A lone glutamate, set in a loop beside a largely nonpolar stretch of helix, is the only charged residue at this site. The target is a phage tail assembly protein from Gammaproteobacteria, possibly just one domain of it, and the binder is a nanobody of 114 residues.

Target sequence: MSNETTISITLETPVKRGEQIIDTVTLMKPNAGTLRGLSLAAVANAEIDALIKVLPRITAPSLTEQEAAALDLVDMVALAGKVVSFLSPVSAR

Starting nanobody: QVQLVETGGGLVQPGGSLRLSCTASGFTGIIAFMTWYRQAPGKQRELVAVILVSTGSTNYTDSVRGRFTISRDNTKNMVYLQMNSLKPEDTAVYYCNVNGTASWGQGTQVTVSS

Computed backbone of the complex, before any changes:
Amino acid sequence: MSNETTISITLETPVKRGEQIIDTVTLMKPNAGTLRGLSLAAVANAEIDALIKVLPRITAPSLTEQEAAALDLVDMVALAGKVVSFLSPVSAR
Amino acid sequence: QVQLVETGGGLVQPGGSLRLSCTASGFTGIIAFMTWYRQAPGKQRELVAVILVSTGSTNYTDSVRGRFTISRDNTKNMVYLQMNSLKPEDTAVYYCNVNGTASWGQGTQVTVSS
């Protein structure tokens, strides 16, 4: 079974960027450099402030911090689950 | 493999209260957050509430805010949903979840009718 290094999520509340609509976000598995300046524990525990800071680094299209902070709760929870899964053993996914 | 067991559902009149419980077992990683979802007949499963394990912070979907309370037992992998001021539109099967995984239990039926 291959290791998933990316995963796509369809947002229930699309992000609007002017006239552009972002309705699908691809998450890329972070490495240690991706988390530079962030608390690994805070990201692994799905703390909202940490998620807002890490999402711009691992999303395609890349979300801004302002866009991450404005995500609907349902979408933030879905993204948090995938972030935590990237940091967990395969058996816990 | 994670196993989730939901209990506490039942039949209740509008305005009534129920307390749901969920036990998570078999999890081998860090539990970062726990959630409650619900699914009414013919509808998609929707988020109800979330609690962060490390801080105890909670959040809710708008339709239940002020009426439902998510909580957990600090000493166990258990999560609860206190449901007050129940309405017929709260009728659904309620599911708990750990870390947003694809693992689901059987759920517990909540029926609110006069």

Every structure and binding verdict here comes from computation, not from experiment. Residues are numbered sequentially along each chain, rather than by an antibody scheme. Each candidate makes one replacement in the reference, the best design up to that point. The first reference is the starting nanobody, which cannot be placed reliably on the target.

## Candidate 1: position 27

Briefly, what does Phe27→Leu in the binder's CDR1 do to predicted binding?

Result: It impairs it. Trading the aromatic ring for a smaller, branched side chain leaves the nanobody without a dependable position, so there are no contacts to explain the decline.

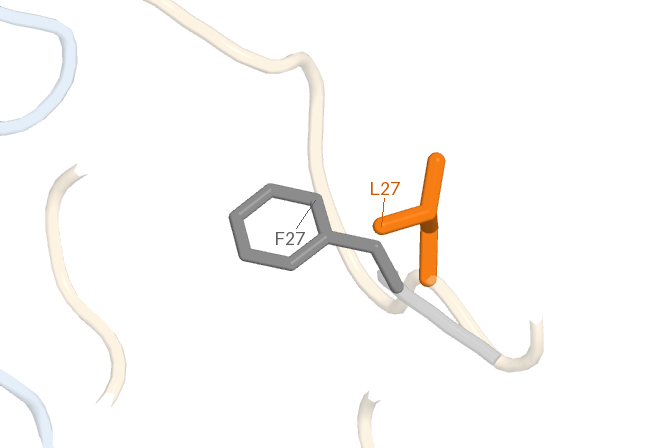
Phe27→Leu, with the old binder laid onto the new pose and no target residue near enough to draw; close-ups show the old side chain in gray, the new in orange and target residues in blue. Only one of the repeated predictions is pictured each time, with dashes for its possible hydrogen bonds; a bond that most other predictions lack is treated as absent in the text.

## Candidate 2: position 30

What is the expected affinity change for Ile30→Val, also in CDR1?

Result: A decrease. Valine keeps isoleucine's nonpolar, branched character with one carbon fewer. Neither version docks convincingly, so the structures offer no reason for the difference.

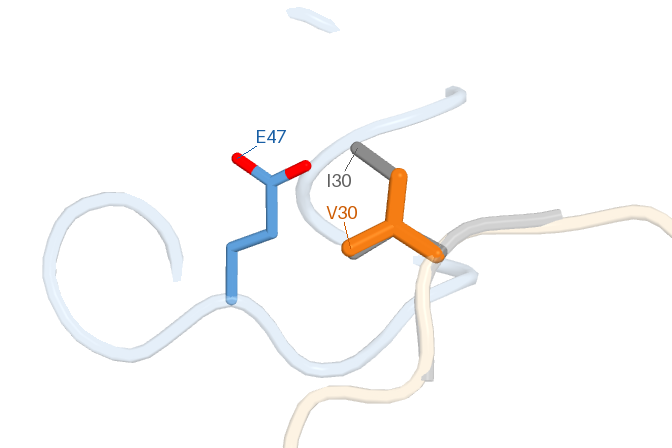
Ile30→Val, with the old binder laid onto the new pose, and target Glu47.

## Candidate 3: position 30

Is Ile30→His bad news for predicted binding?

Result: No, very good news: it rises sharply. The nanobody now takes up a defined position, with His30 hydrogen bonding to the target's Asn45 and to the backbone of Ala44. Histidine's ring nitrogens can donate or accept hydrogen bonds, which the side chains of isoleucine and valine cannot, and this probably anchors the loop. His30 is carried forward in the new reference.

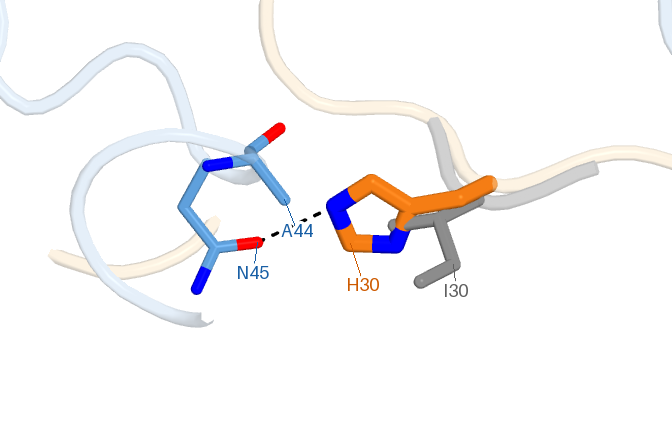
Ile30→His, with target Ala44 and Asn45.

## Candidate 4: position 32

If the binder carried Ala32→Tyr in CDR1, would its modelled binding get stronger?

Result: No, it would weaken greatly. Ala32 nestles against the target's Asn45 and Val84, whereas the tyrosine variant has no reliable fit. A space that suits a methyl group is probably too tight for a phenol ring.

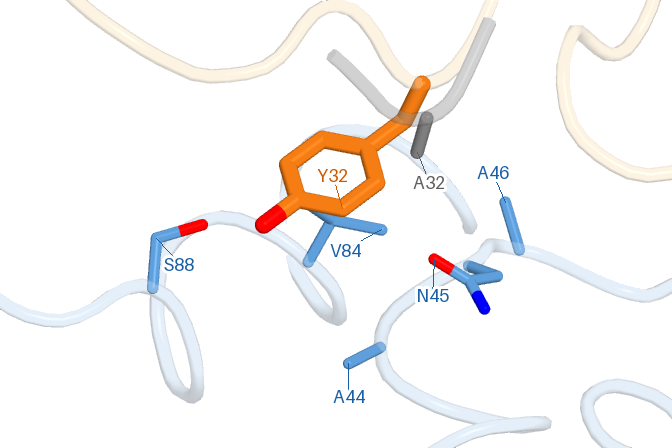
Ala32→Tyr, with target residues including Asn45 and Val84.

## Candidate 5: position 33

How does Phe33→Val in CDR1 stack up against the reference on predicted binding?

Result: Far behind it. Phe33 lies across the target's Ala46, Val77, Ala80 and Gly81, whose small size leaves a shallow nonpolar bed for a ring. With valine the docking becomes uncertain, presumably because it cannot cover that surface.

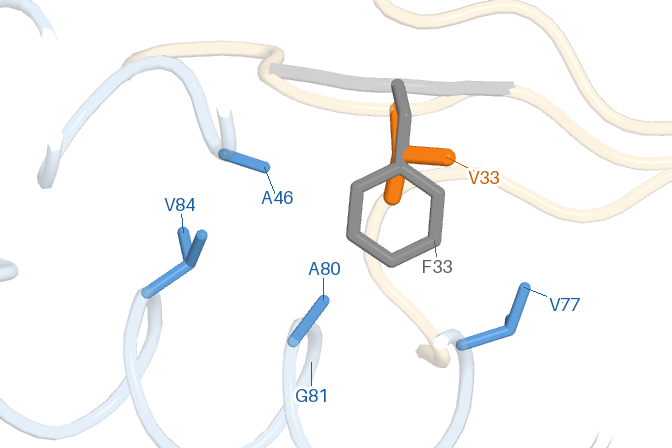
Phe33→Val, with the variant laid onto the earlier pose, and target Ala46, Val77, Ala80, Gly81 and Val84.

## Candidate 6: position 50

In short, how does Val50→Ser in CDR2 affect computed binding?

Result: It impairs it severely. Val50 makes a hydrophobic contact with the target's Val77, and with serine no trustworthy complex forms. A small hydroxyl side chain likely makes a poor partner for this greasy part of the helix.

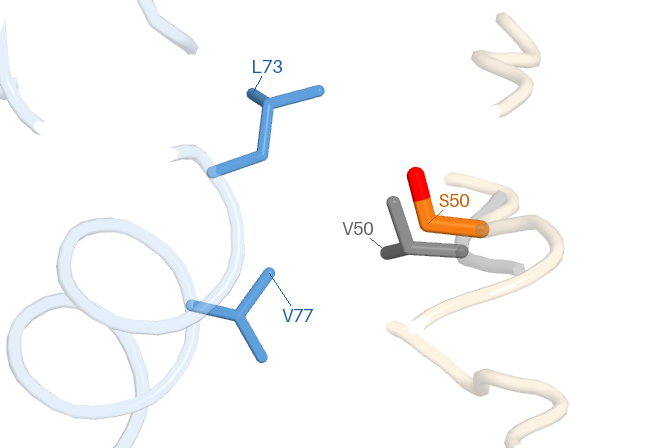
Val50→Ser, with target Leu73 and Val77.

## Candidate 7: position 55

What change in affinity is expected from Thr55→Ala in CDR2?

Result: None to speak of. Thr55 rests against the target's Glu47, while alanine makes no consistent contact, and the hydrogen bond from binder Ser54 to Glu47 also disappears. These interactions seem individually modest in value. The reference keeps Thr55.

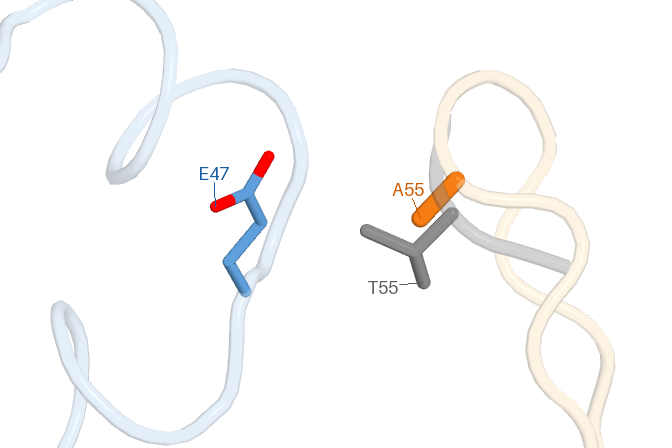
Thr55→Ala, with target Glu47.

## Candidate 8: position 55

Does Thr55→Trp spell trouble for predicted binding?

Result: Yes, it suffers badly. Threonine's contact with target Glu47 gives way to an unsettled complex. Since alanine is tolerated here, the likely problem is the bulk of the indole ring rather than the loss of threonine.

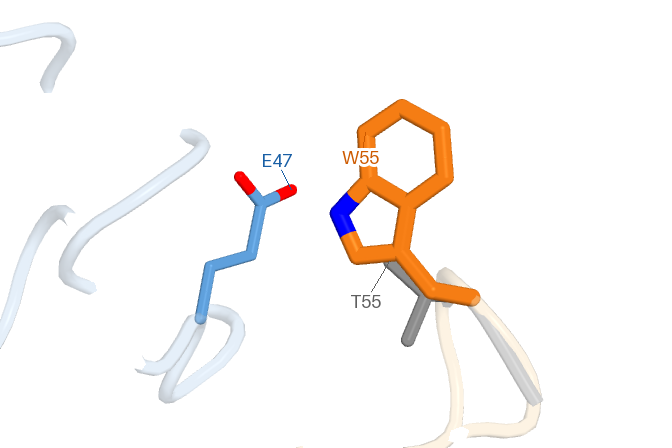
Thr55→Trp, with target Glu47.

## Candidate 9: position 32

With Ala32→Phe in CDR1, would the binder be expected to hold on more tightly?

Result: No, much more weakly. Alanine's fit against target Asn45 and Val84 is lost, along with any clear docking position. Phenylalanine lacks tyrosine's hydroxyl yet also fares very poorly, which points to ring size as the shared obstacle.

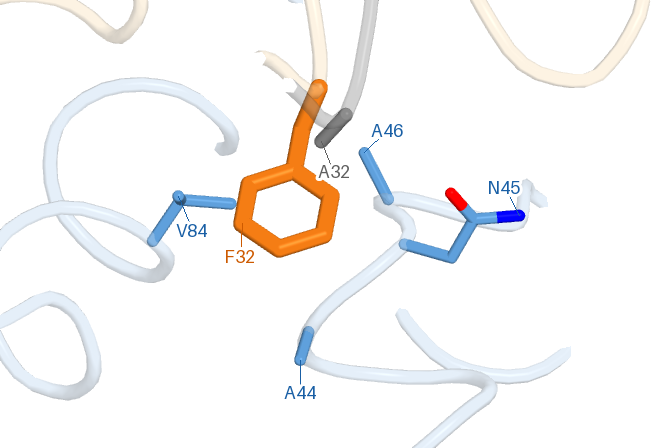
Ala32→Phe, with target Ala44, Asn45, Ala46 and Val84.

## Candidate 10: position 33

Where does Phe33→Leu in CDR1 stand against the reference on modelled binding?

Result: A long way behind. Leucine is larger than valine, but this variant cannot be placed with confidence either. Hydrophobicity alone seems insufficient: the target's Ala46, Val77, Ala80 and Gly81 apparently favor phenylalanine's broad, flat face.

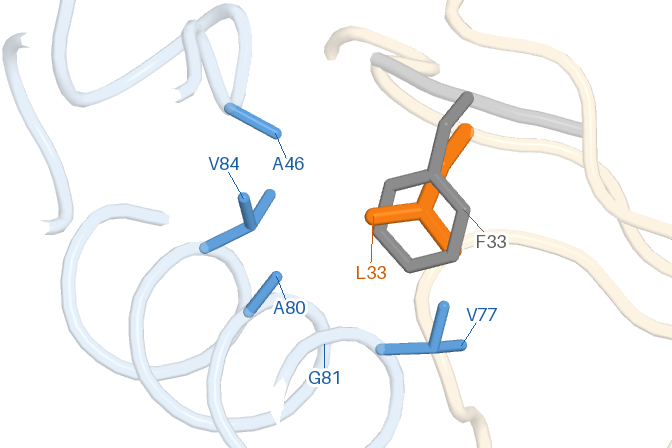
Phe33→Leu, with target Ala46, Val77, Ala80, Gly81 and Val84.

## Candidate 11: position 54

Briefly, what does Ser54→Glu in CDR2 mean for predicted binding?

Result: A steep decline. Ser54 touches the target's Asn45 and hydrogen bonds to Glu47, while the glutamate variant finds no dependable arrangement. The longer side chain may crowd this spot, and its negative charge would be expected to repel Glu47.

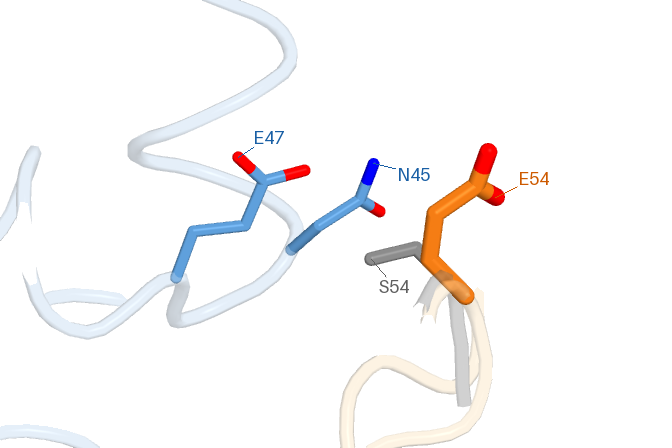
Ser54→Glu, with target Asn45 and Glu47.

## Candidate 12: position 59

What is the expected affinity change for Asn59→Trp in CDR2?

Result: A large decrease. Asn59 lies against the target's Leu73, and with tryptophan the binding mode is no longer well defined. A hydrophobic ring might seem a natural match for leucine, but there is probably too little room for one this big.

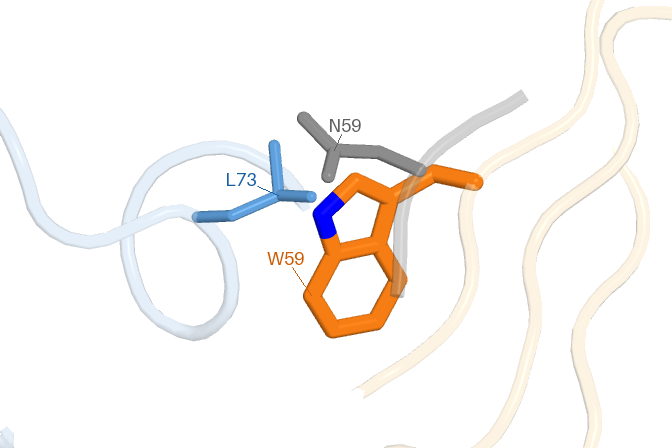
Asn59→Trp, with target Leu73.

## Candidate 13: position 52

Is Leu52→Ile in CDR2 bad news for computed binding?

Result: No, good news: it rises. Leu52 only grazes the target's Asn45, Ala46, Glu47 and Ile48, whereas isoleucine settles against Glu47. The side chains are isomers, so shape is the likely cause: branching nearer the backbone may bring nonpolar atoms snugly against the glutamate. Ile52 joins His30 in the reference.

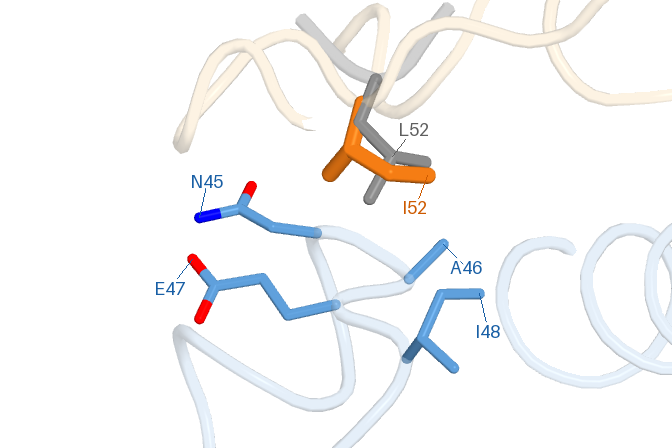
Leu52→Ile, with target Asn45, Ala46, Glu47 and Ile48.

## Candidate 14: position 54

If the binder carried Ser54→Trp in CDR2, would its predicted binding get stronger?

Result: No, it would be far weaker. Tryptophan reaches the target's Ala41 and Ala42 as well as Asn45 and Glu47, but serine's hydrogen bond to Glu47 is gone. Elsewhere, binder Ile52 loses touch with target Glu47, and binder Asn99 with target Val84. The ring seems to gain its contacts by disturbing the surrounding fit.

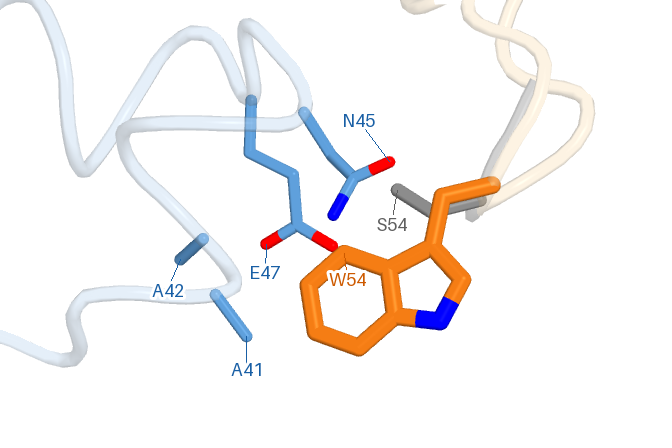
Ser54→Trp, with target Ala41, Ala42, Asn45 and Glu47.

## Candidate 15: position 54

How does Ser54→Tyr compare with the reference on expected binding?

Result: It falls far behind. Tyrosine still touches target Asn45, but despite its hydroxyl it does not keep the hydrogen bond to Glu47, and binder Ile52 again parts from that glutamate. All the replacements tried here are larger than serine, so crowding is a plausible common cause, especially as Thr55→Ala loses the same hydrogen bond at no clear cost.

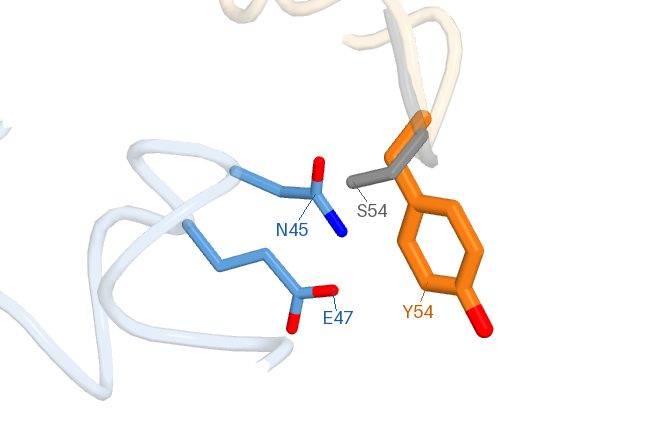
Ser54→Tyr, with target Asn45 and Glu47.

## Candidate 16: position 100

In short, how does Gly100→Asp in CDR3 affect modelled binding?

Result: It improves it. Glycine has no lasting contact with the target, while aspartate leans on Val77. A charged group is an unusual partner for valine, and no salt bridge appears, so the contacts explain the gain only in part. Added surface or a less flexible loop may help. Asp100 joins His30 and Ile52 in the reference.

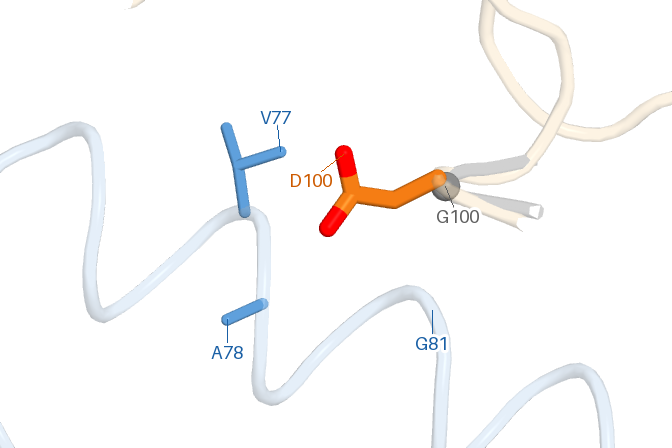
Gly100→Asp, with target Val77, Ala78 and Gly81.

## Candidate 17: position 29

What change in affinity is expected from Gly29→Asn in CDR1?

Result: Essentially none. Glycine and asparagine both merely brush the target's Ala92, suggesting a position at the rim where an added amide finds little to do. The reference keeps Gly29.

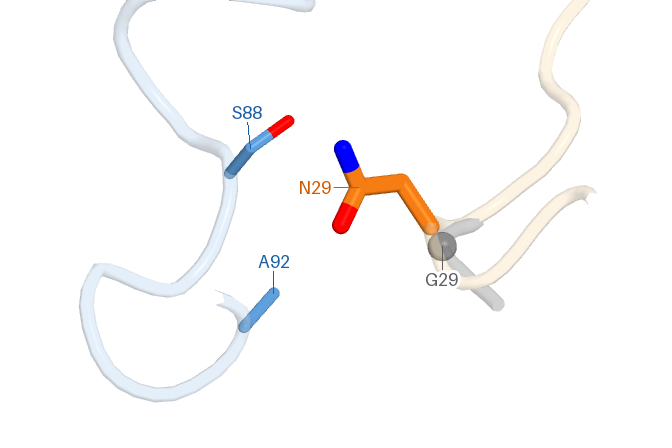
Gly29→Asn, with target Ser88 and Ala92.

## What this target wants

The best design overall is candidate 16, carrying Ile30→His, Leu52→Ile and Gly100→Asp. Its modelled interface is well defined, and its predicted binding is far better than that of the starting nanobody.

Final sequence: QVQLVETGGGLVQPGGSLRLSCTASGFTGHIAFMTWYRQAPGKQRELVAVIIVSTGSTNYTDSVRGRFTISRDNTKNMVYLQMNSLKPEDTAVYYCNVNDTASWGQGTQVTVSS

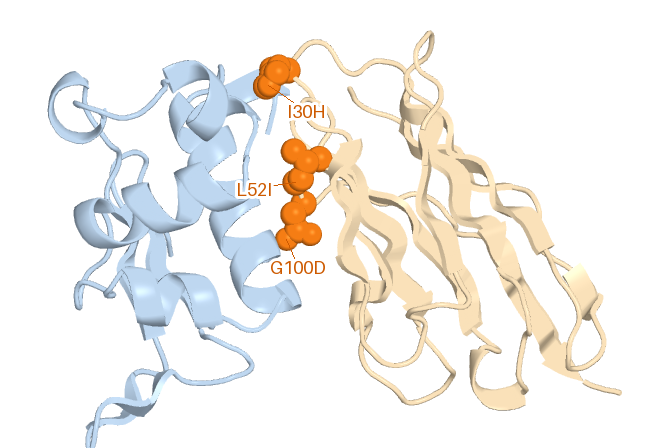
The whole final complex, with the target in pale blue, the binder in pale orange and the side chains that differ from the start as orange spheres.

Along the target's nonpolar helix, the predictions favor close, well-shaped packing. Binder Phe33 supplies a flat ring over Val77, Ala80, Gly81 and the nearby Ala46, while binder Val50 supplies a hydrophobic contact with Leu73 and Val77. The binder's framework residue Leu47, never varied, meets Leu73, Val74 and Val77. Binder Asn59 borders Leu73, and aspartate does better than glycine at binder position 100, beside Val77.

Around the target's Asn45 and Glu47, the predictions favor a hydrogen-bonding partner surrounded by compact side chains. Binder His30 brings the largest gain and still hydrogen bonds to Asn45 in the final design. Binder position 32 suits a tiny alanine, 52 a branched isoleucine and 54 a small, polar serine. Position 55 accepts threonine or alanine, and 29 accepts glycine or asparagine.

The predictions disfavor bulky rings at binder positions 32, 54, 55 and 59, glutamate at 54, serine at 50, and smaller aliphatic side chains in place of Phe33. On this surface, they favor side chains that fit the available space over those that simply reach more of the target.